Side-chain variants of an antibody Fv against a UPF0250 protein

The site on UPF0250 protein SAMN05660831_01950, from Pseudomonadota, poses a mixed chemical problem: methionines, leucines and aromatic rings lie among charges of both signs. A binder has to cover the nonpolar surface while leaving polar groups either water or a partner. All structures and binding effects described here are computed predictions, not laboratory measurements.

Target sequence: MSEEETAFEFPCTFPLKVMGSHDEAFESEVLALVRDHVGEPGEEAIQRRASRNGRYLSLTVTFTATSKAQLDDLYRALNASDRVLMTL

Starting Fv: VH: QVQLQQSGPRLVRPSQTLSLTCAISGDSIDKEFVGWSWIRQSPSRGLEWLGRTAVLQNLPNEYAVSVKSRITVNPDTSRNQFTLQLNSVTPEDTALYYCAREAFKKPYTYFDYWGQGTLVTVSS VL: QSALTQPASVSGSPGQSITISCTGTSSDVVMLDYITWYQQHPDKAPKVLLYYVSKRISGVSSRFSGSKSGNTASLTISGLQAEDQADYHCSSLIGISRIVFGGGTKLTVL

Computed backbone of the complex, before any changes:
């Protein structure tokens, strides 16, 4: 058994990381997609960091993930959004 | 044209710290949507990604599980460079070390620019 | 052992097509939608060819193509040429944002 990398053990705490333009529309869209897939995150579950030049916003939204399918569906929805410029 | 120039010692003794530097020209270390990684290569293990820093996003560094207890990657924005520190090396750390720029192309990433490589031997 | 498995070597003759496989050892661990392929000639750094399984980097010949079926991604090189003789590496994401490489495949053009 490899000790280097293991599969997710669900349920697990998952820190979704995304980046887009530093505006309310980007943040609102991301939070709506998160709500639709995993439930409403509380404010304490959301970390925001502006890029050095202030043009971009990085969001970390922490939630409980219940399956790989749930995560895959959320990532596909995020990647389909024109407002989401990067997912990690 | 982006170029990554590596420097650092090529011989390190066991138990010491391996330190390498990657100087960036034709690009800025704090460029949006890129990461800066160290990757090594050996005949027995092939290519191994070691870790990444992404200065602009101020994200925590990510490290490979196999080395995370011993590795630090440090950006230096004033010199437009980043460094690798790998502590407590053993002969198993002997490898050709590369630095590389990781392009984040939604939804995927790839390494589009690589340094010239530095062969580091860990030997008594 | 890597989470991505490649054959150690493959060979082909000029003009033929060959395929190099990259298989995830567990579908629950490796994100195969993020497969990237690199070519590495001797004494040189790897060069990216394809990302997202099948998207070609600008300037890469259309002789290089990629696909995925089940738990295996494939790089196909058509119309083999002598300069295609190189090592080929696949990579993908493991966990959230960490990167894993396959063990590499040496292609010999005979």
């Amino acid at each position: 058994m490899s000790e280097e990398e293991t599969a997710f053990e669900f349920p697990c705490t998952f820190p979704l990381k995304v980046m887009g333009s530093h505006d309310e529309a980007f943040e609102s869209e991301v939070l709506a997609l998160v709500r639709d897939h995993v439930g409403e995150p509380g404010e304490e579950a959301i970390q925001r960091r502006a890029s050095r030049n202030g043009r971009y916003l990085s969001l970390t939204v922490t939630f409980t993930a219940t399956s790989k399918a749930q995560l895959d569906d959320l990532y596909r929805a995020l990647n389909a959004s024109d407002r989401v410029l990067m997912t990690l | 044209q982006v170029q990554l120039q590596q420097s650092g010692p090529r011989l390190v003794r066991p138990s010491q710290t391996l330190s390498l530097t990657c100087a960036i020209s034709g690009d800025s270390i704090d460029k949006e949507f890129v990461g800066w990684s160290w990757i090594r290569q050996s005949p027995s293990r092939g290519l191994e990604w070691l870790g990444r820093t992404a200065v602009l996003q101020n994200l925590p560094n990510e490290y490979a599980v196999s080395v995370k207890s011993r590795i630090t990657v440090n950006p230096d924005t004033s010199r437009n460079q980043f460094t690798l520190q790998l502590n407590s090396v053993t002969p198993e750390d002997t490898a050709l070390y590369y630095c590389a720029r990781e392009a984040f192309k939604k939804p995927y990433t790839y390494f589009d620019y690589w340094g010239q490589g530095t062969l580091v031997t860990v030997s008594s | 052992q890597s989470a991505l498995t490649q054959p150690a070597s493959v060979s082909g003759s000029p003009g033929q097509s060959i395929t190099i496989s990259c298989t995830g050892t567990s579908s629950d661990v490796v994100m195969l939608d993020y497969i990237t392929w690199y070519q590495q000639h001797p004494d040189k750094a790897p060069k990216v060819l394809l990302y997202y399984v099948s998207k070609r980097i600008s300037g890469v010949s259309s002789r290089f193509s990629g696909s995925k079926s089940g738990n295996t991604a494939s790089l196909t090189i058509s119309g083999l040429q002598a300069e295609d003789q190189a090592d080929y590496h696949c990579s993908s994401l493991i966990g959230i944002s960490r990167i894993v490489f396959g063990g590499g495949t040496k292609l010999t053009v005979l």

Numbering is sequential along each chain. Antibody residues are marked heavy or light, and unmarked residues belong to the target. Each design is built on and compared with the current lead, initially the starting Fv.

Heavy N58G removes a CDR-H2 side chain that rests against R49. The design ranks level with the current lead. Glycine only grazes R49, and heavy Q57 loses M19, suggesting that neither contact contributes much.

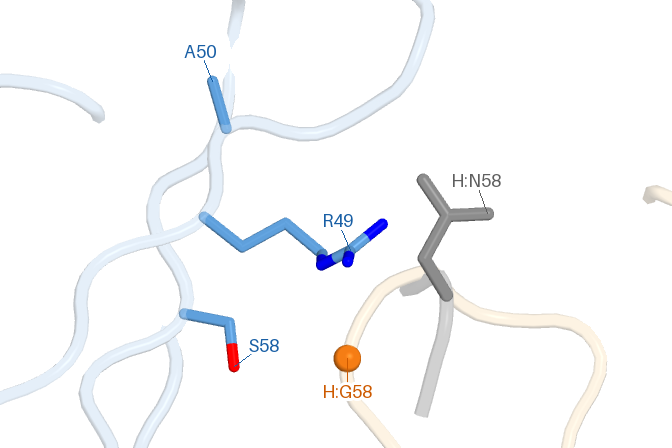
Heavy N58G beside R49, A50 and S58, with the old side chain gray, the new one orange and target residues blue. Throughout, dashed lines are the polar contacts of just the one model drawn; the text counts only contacts that most of the models share.

Heavy F33S/L59V comes with light G95S. Heavy F33 covers M19, Y56, L85 and M86, heavy L59 meets K17, and light G95 brushes F8. The combination is predicted to destabilize the complex. No reliable pose emerges, so lost nonpolar coverage is only a possible cause.

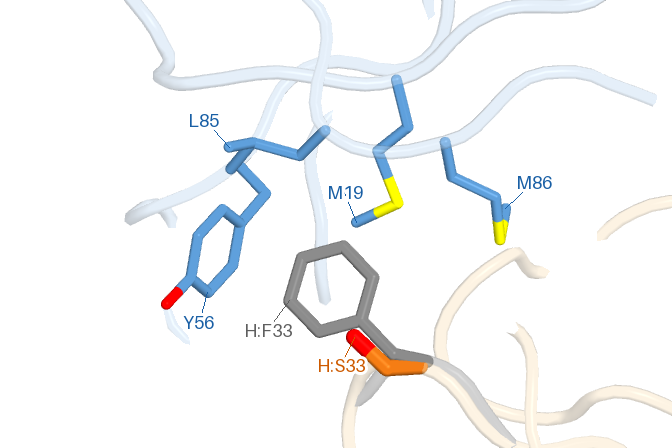
Heavy F33S overlaid on the earlier pose, with M19, Y56, L85 and M86.

In heavy E32D/Q57L/N58G, the original glutamate hydrogen-bonds to N53 and touches Y56, the glutamine contacts M19 and M86, and the asparagine meets R49. Predicted stability is essentially unchanged. Heavy D32 keeps only Y56 and heavy G58 skims R49, while heavy L57 spreads across M19, R49, A50, S51 and S58. Added packing may offset the lost hydrogen bond.

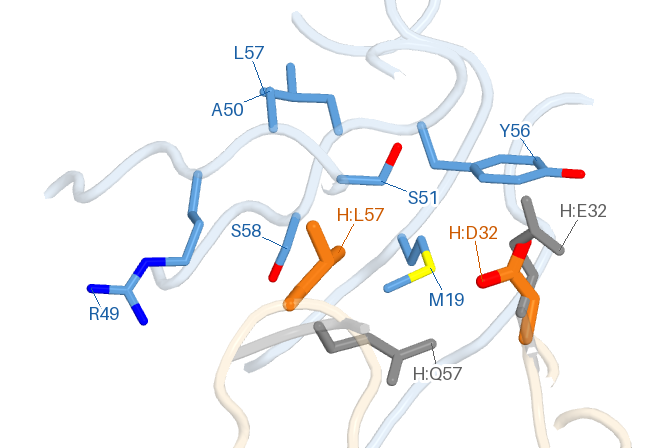
Heavy E32D/Q57L with M19, R49, A50, S51, Y56 and S58.

Heavy E32I/K106F replaces the same glutamate and a CDR-H3 lysine that hydrogen-bonds to the backbone of N79, S81 and V84. This design is expected to be a weaker binder. Its placement is uncertain, but neither new side chain can form the original hydrogen bonds, a plausible cost.

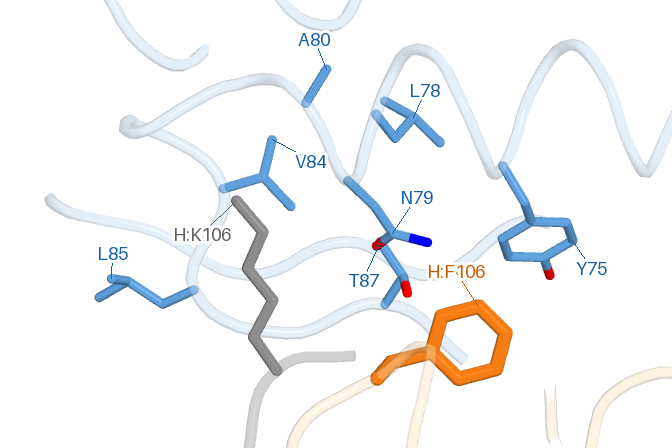
Heavy K106F with Y75, L78, N79, V84 and L85.

Heavy F33T/F104L exchanges two rings, the first lying over M19, Y56, L85 and M86, the second against M86. The design scores about the same as the current lead. Heavy T33 has no steady partner, but heavy L104 retains M86, heavy K105 reaches L85, and light Y34 hydrogen-bonds to N79. These gains may compensate.

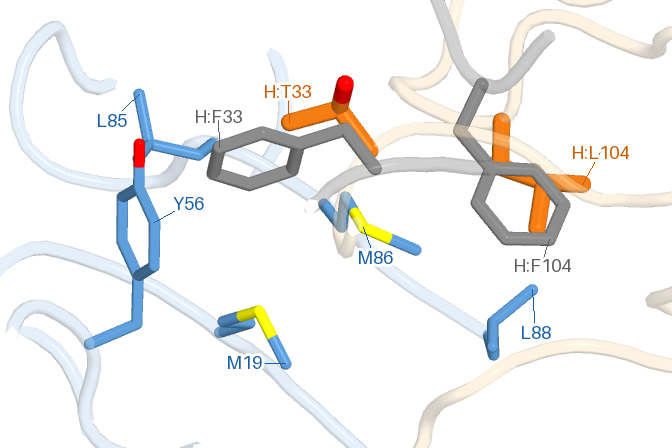
Heavy F33T/F104L with M19, Y56, L85, M86 and L88.

Heavy F33Y adds a hydroxyl to the ring on that patch, while light V29L enlarges a residue touching T6 and A7. The pair ranks lower and yields no dependable structure. A buried hydroxyl or a crowded leucine could be responsible.

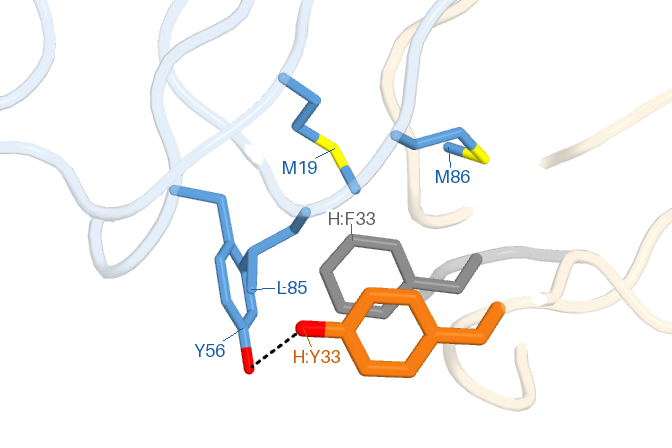
Heavy F33Y with M19, Y56, L85 and M86.

Light D28E lengthens a CDR-L1 acid in marginal contact with A7, F8 and K68. The ranking hardly moves. Light E28 now leans on K68 and light S97 on L88, but no salt bridge appears, perhaps explaining the lack of benefit.

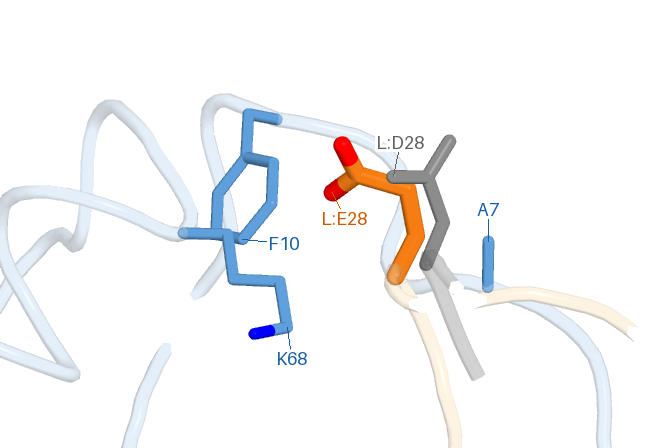
Light D28E with A7, F10 and K68.

Light M31N replaces a methionine that skims K68 and D72. Expected binding is similar. The asparagine makes no lasting contact, consistent with a peripheral position in this pose.

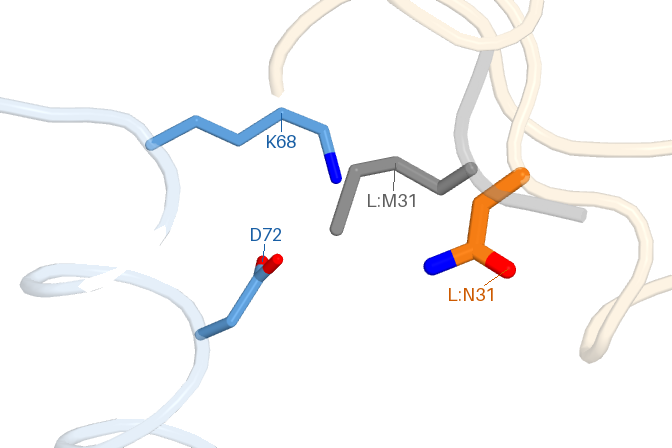
Light M31N with K68 and D72.

Heavy L59R joins light Y34F/R98K. The leucine lies against K17, the tyrosine grazes Y75 and N79, and the arginine forms a salt bridge with E5. The design scores below the current lead and cannot be placed confidently. Repulsion between heavy R59 and K17 is plausible, though the swaps are not separated.

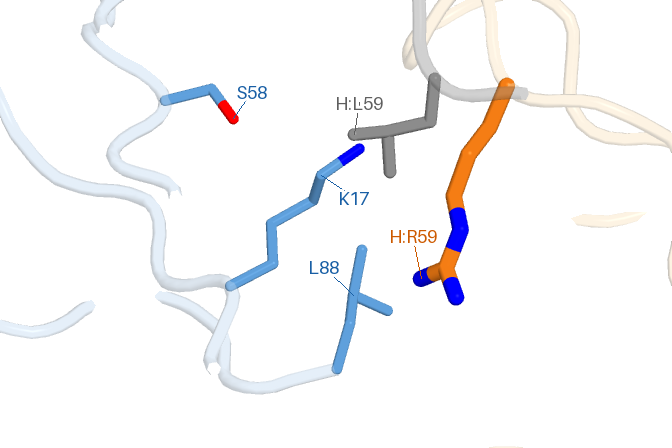
Heavy L59R with K17, S58 and L88.

Heavy D30Q neutralizes the CDR-H1 aspartate that pairs with R52. The design ranks about equally. That salt bridge may be dispensable, although an unresolved pose leaves this in doubt.

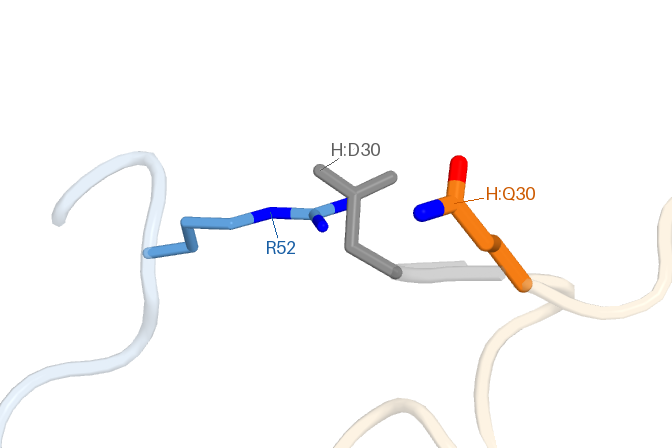
Heavy D30Q with R52.

Heavy L59S and light I96L/R98N alter the leucine on K17, the isoleucine on F8, F14 and P15, and the arginine paired with E5. The predicted effect is neutral. In a shifted pose, heavy S59 brushes R49 and S58, light L96 contacts F14 and Y75, and light N98 disengages. New packing by heavy V55 on M86 and heavy Q57 on R52 may balance the losses.

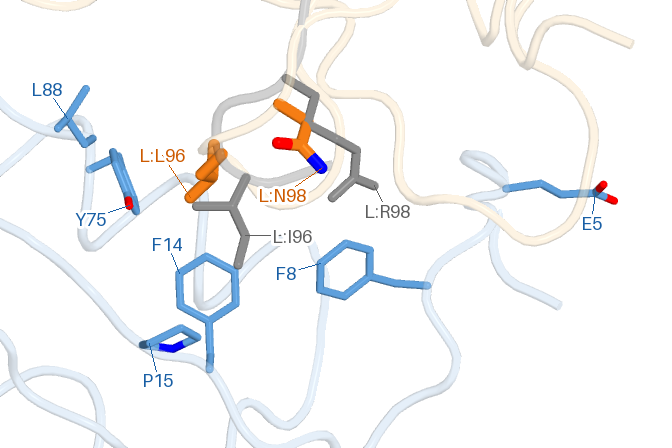
Light I96L/R98N with E5, F8, F14, P15 and Y75.

Heavy L56G removes a CDR-H2 side chain resting on S51 and R52, and light V30R replaces a CDR-L1 valine with no steady partner. The design ranks far higher and becomes the current lead. Light R30 lies against Y75 and hydrogen-bonds to it, while heavy G56 makes no lasting contact. Elsewhere, heavy K68 pairs with E3 and light M31 meets D72, while light V29 loses A7 and light I96 loses F8. Arginine's reach and flat, polar tip probably suit tyrosine, and glycine may relax its loop, but neither swap can be credited alone.

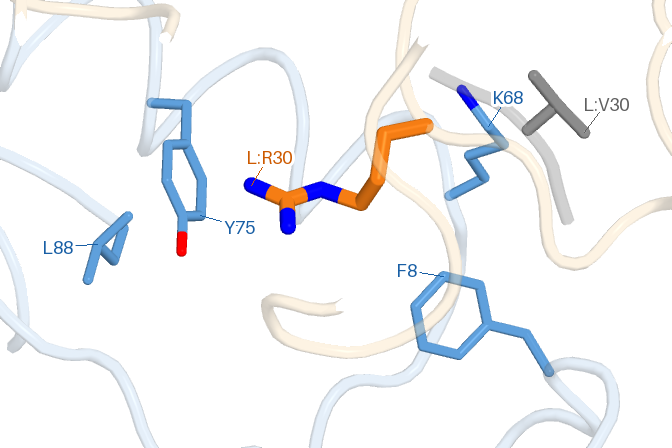
Light V30R with F8, K68, Y75 and L88, the earlier binder overlaid on the new pose.

Heavy Y108S shrinks a CDR-H3 residue with no persistent target contact. The swap is predicted to stabilize the complex and is carried forward. Serine merely grazes M86, but heavy G56 gains a backbone-to-backbone hydrogen bond with R52 and heavy L59 reaches M19. The bridge from heavy K68 to E3 lapses, as does heavy K106 packing on V84. The benefit seems indirect, perhaps because less bulk lets nearby loops settle.

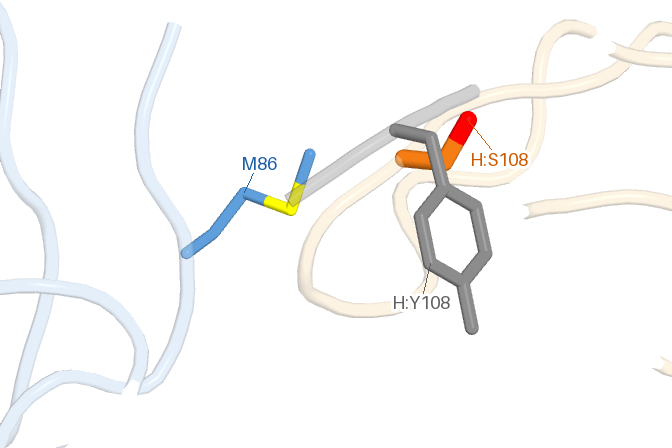
Heavy Y108S with M86.

Heavy Q57L accompanies light G95S/I96P. The glutamine touches M19 and hydrogen-bonds through its backbone to S58, the glycine brushes F8, and the isoleucine covers F14 and P15. Expected to be a stronger binder, this design becomes the current lead. Heavy L57 meets Y56, light S95 meets F14, and light P96 rests on P15. Hydrogen bonds form from heavy N58 to R49 and from light S26 to the T6 backbone, although heavy F33 and L59 both leave M19. Proline may stiffen CDR-L3 favorably. The other two swaps appear earlier in combinations that bring no gain, but the backgrounds differ, so the credit remains shared.

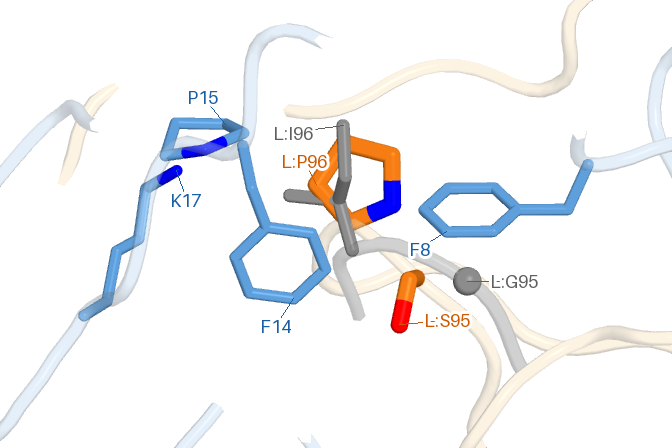
Light G95S/I96P with F8, F14, P15 and K17.

Heavy E32Y/G56L/F104L changes the glutamate on N53 and Y56, the glycine bonded to the R52 backbone, and the ring spanning M86 and L88. The design ranks lower. Heavy Y32 and heavy L56 preserve their positions' contacts, but heavy L104 reaches only M86. The pose shifts, with gains at M19, L85 and M86, while heavy L57 leaves Y56 and light-chain contacts to T6 are lost. Restored bulk in CDR-H2 may contribute to this displacement.

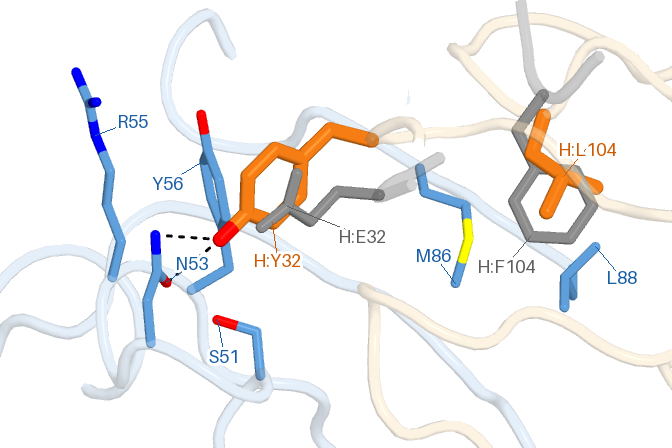
Heavy E32Y/F104L with N53, Y56, M86 and L88.

Heavy F104W enlarges the ring on M86 and L88, and light V29Q replaces a valine now touching K68 and L71. The design scores on a par with the current lead, which is retained. Tryptophan adds M19, glutamine keeps only K68, and the hydrogen bonds to the R52 and T6 backbones disappear. Gains and losses apparently cancel.

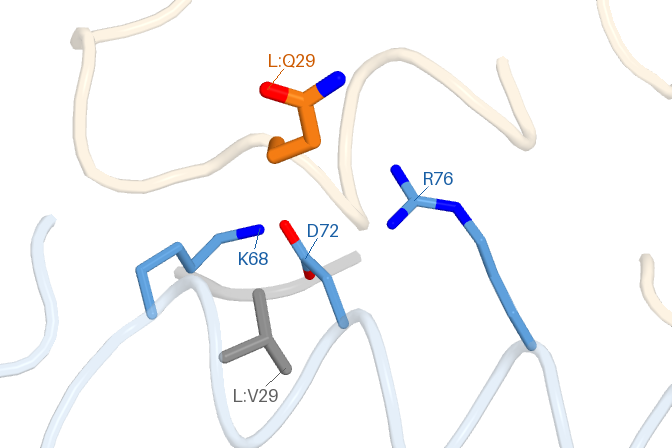
Light V29Q with K68, D72 and R76, the earlier binder overlaid on the new pose.

The best design overall carries heavy L56G/Q57L/Y108S and light V30R/G95S/I96P. It ranks far above the start, and its interface is modelled with confidence.

Final Fv: VH: QVQLQQSGPRLVRPSQTLSLTCAISGDSIDKEFVGWSWIRQSPSRGLEWLGRTAVGLNLPNEYAVSVKSRITVNPDTSRNQFTLQLNSVTPEDTALYYCAREAFKKPSTYFDYWGQGTLVTVSS VL: QSALTQPASVSGSPGQSITISCTGTSSDVRMLDYITWYQQHPDKAPKVLLYYVSKRISGVSSRFSGSKSGNTASLTISGLQAEDQADYHCSSLISPSRIVFGGGTKLTVL

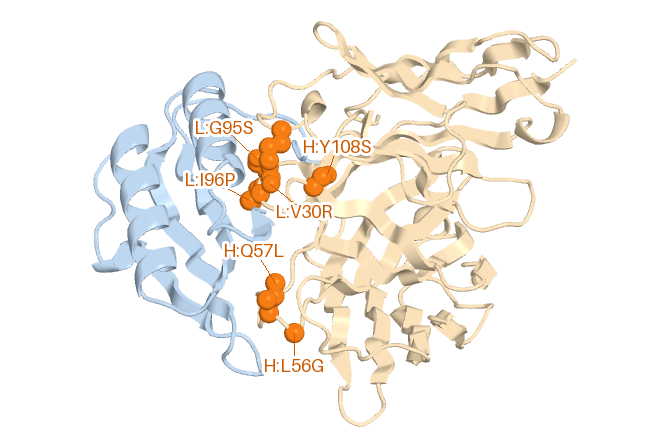
The final complex, with the target pale blue, the binder pale orange and side chains that differ from the start as orange spheres.

Against this target, the predictions favor polar anchors around nonpolar packing. Facing the helical side, they favor arginine at light 30, which finally lies on Y75 and hydrogen-bonds to the L88 backbone, and lysine at heavy 106 for the backbone of N79, S81 and V84. Acids at light 33 and heavy 30 pair with R76 and R52, though the latter may be optional. Nonpolar side chains at heavy 33, 57 and 104 cover Y56, L85, M86 and L88, with some latitude in size, while serine and proline at light 95 and 96 meet F14 and P15.

The predictions also favor small residues at heavy 108 and probably heavy 56, where the backbone engages R52. On the weaker evidence of combined swaps, they argue against removing the hydrogen-bonding groups at heavy 32 and 106 together, putting serine or tyrosine at heavy 33, or placing a positive charge at heavy 59 beside K17.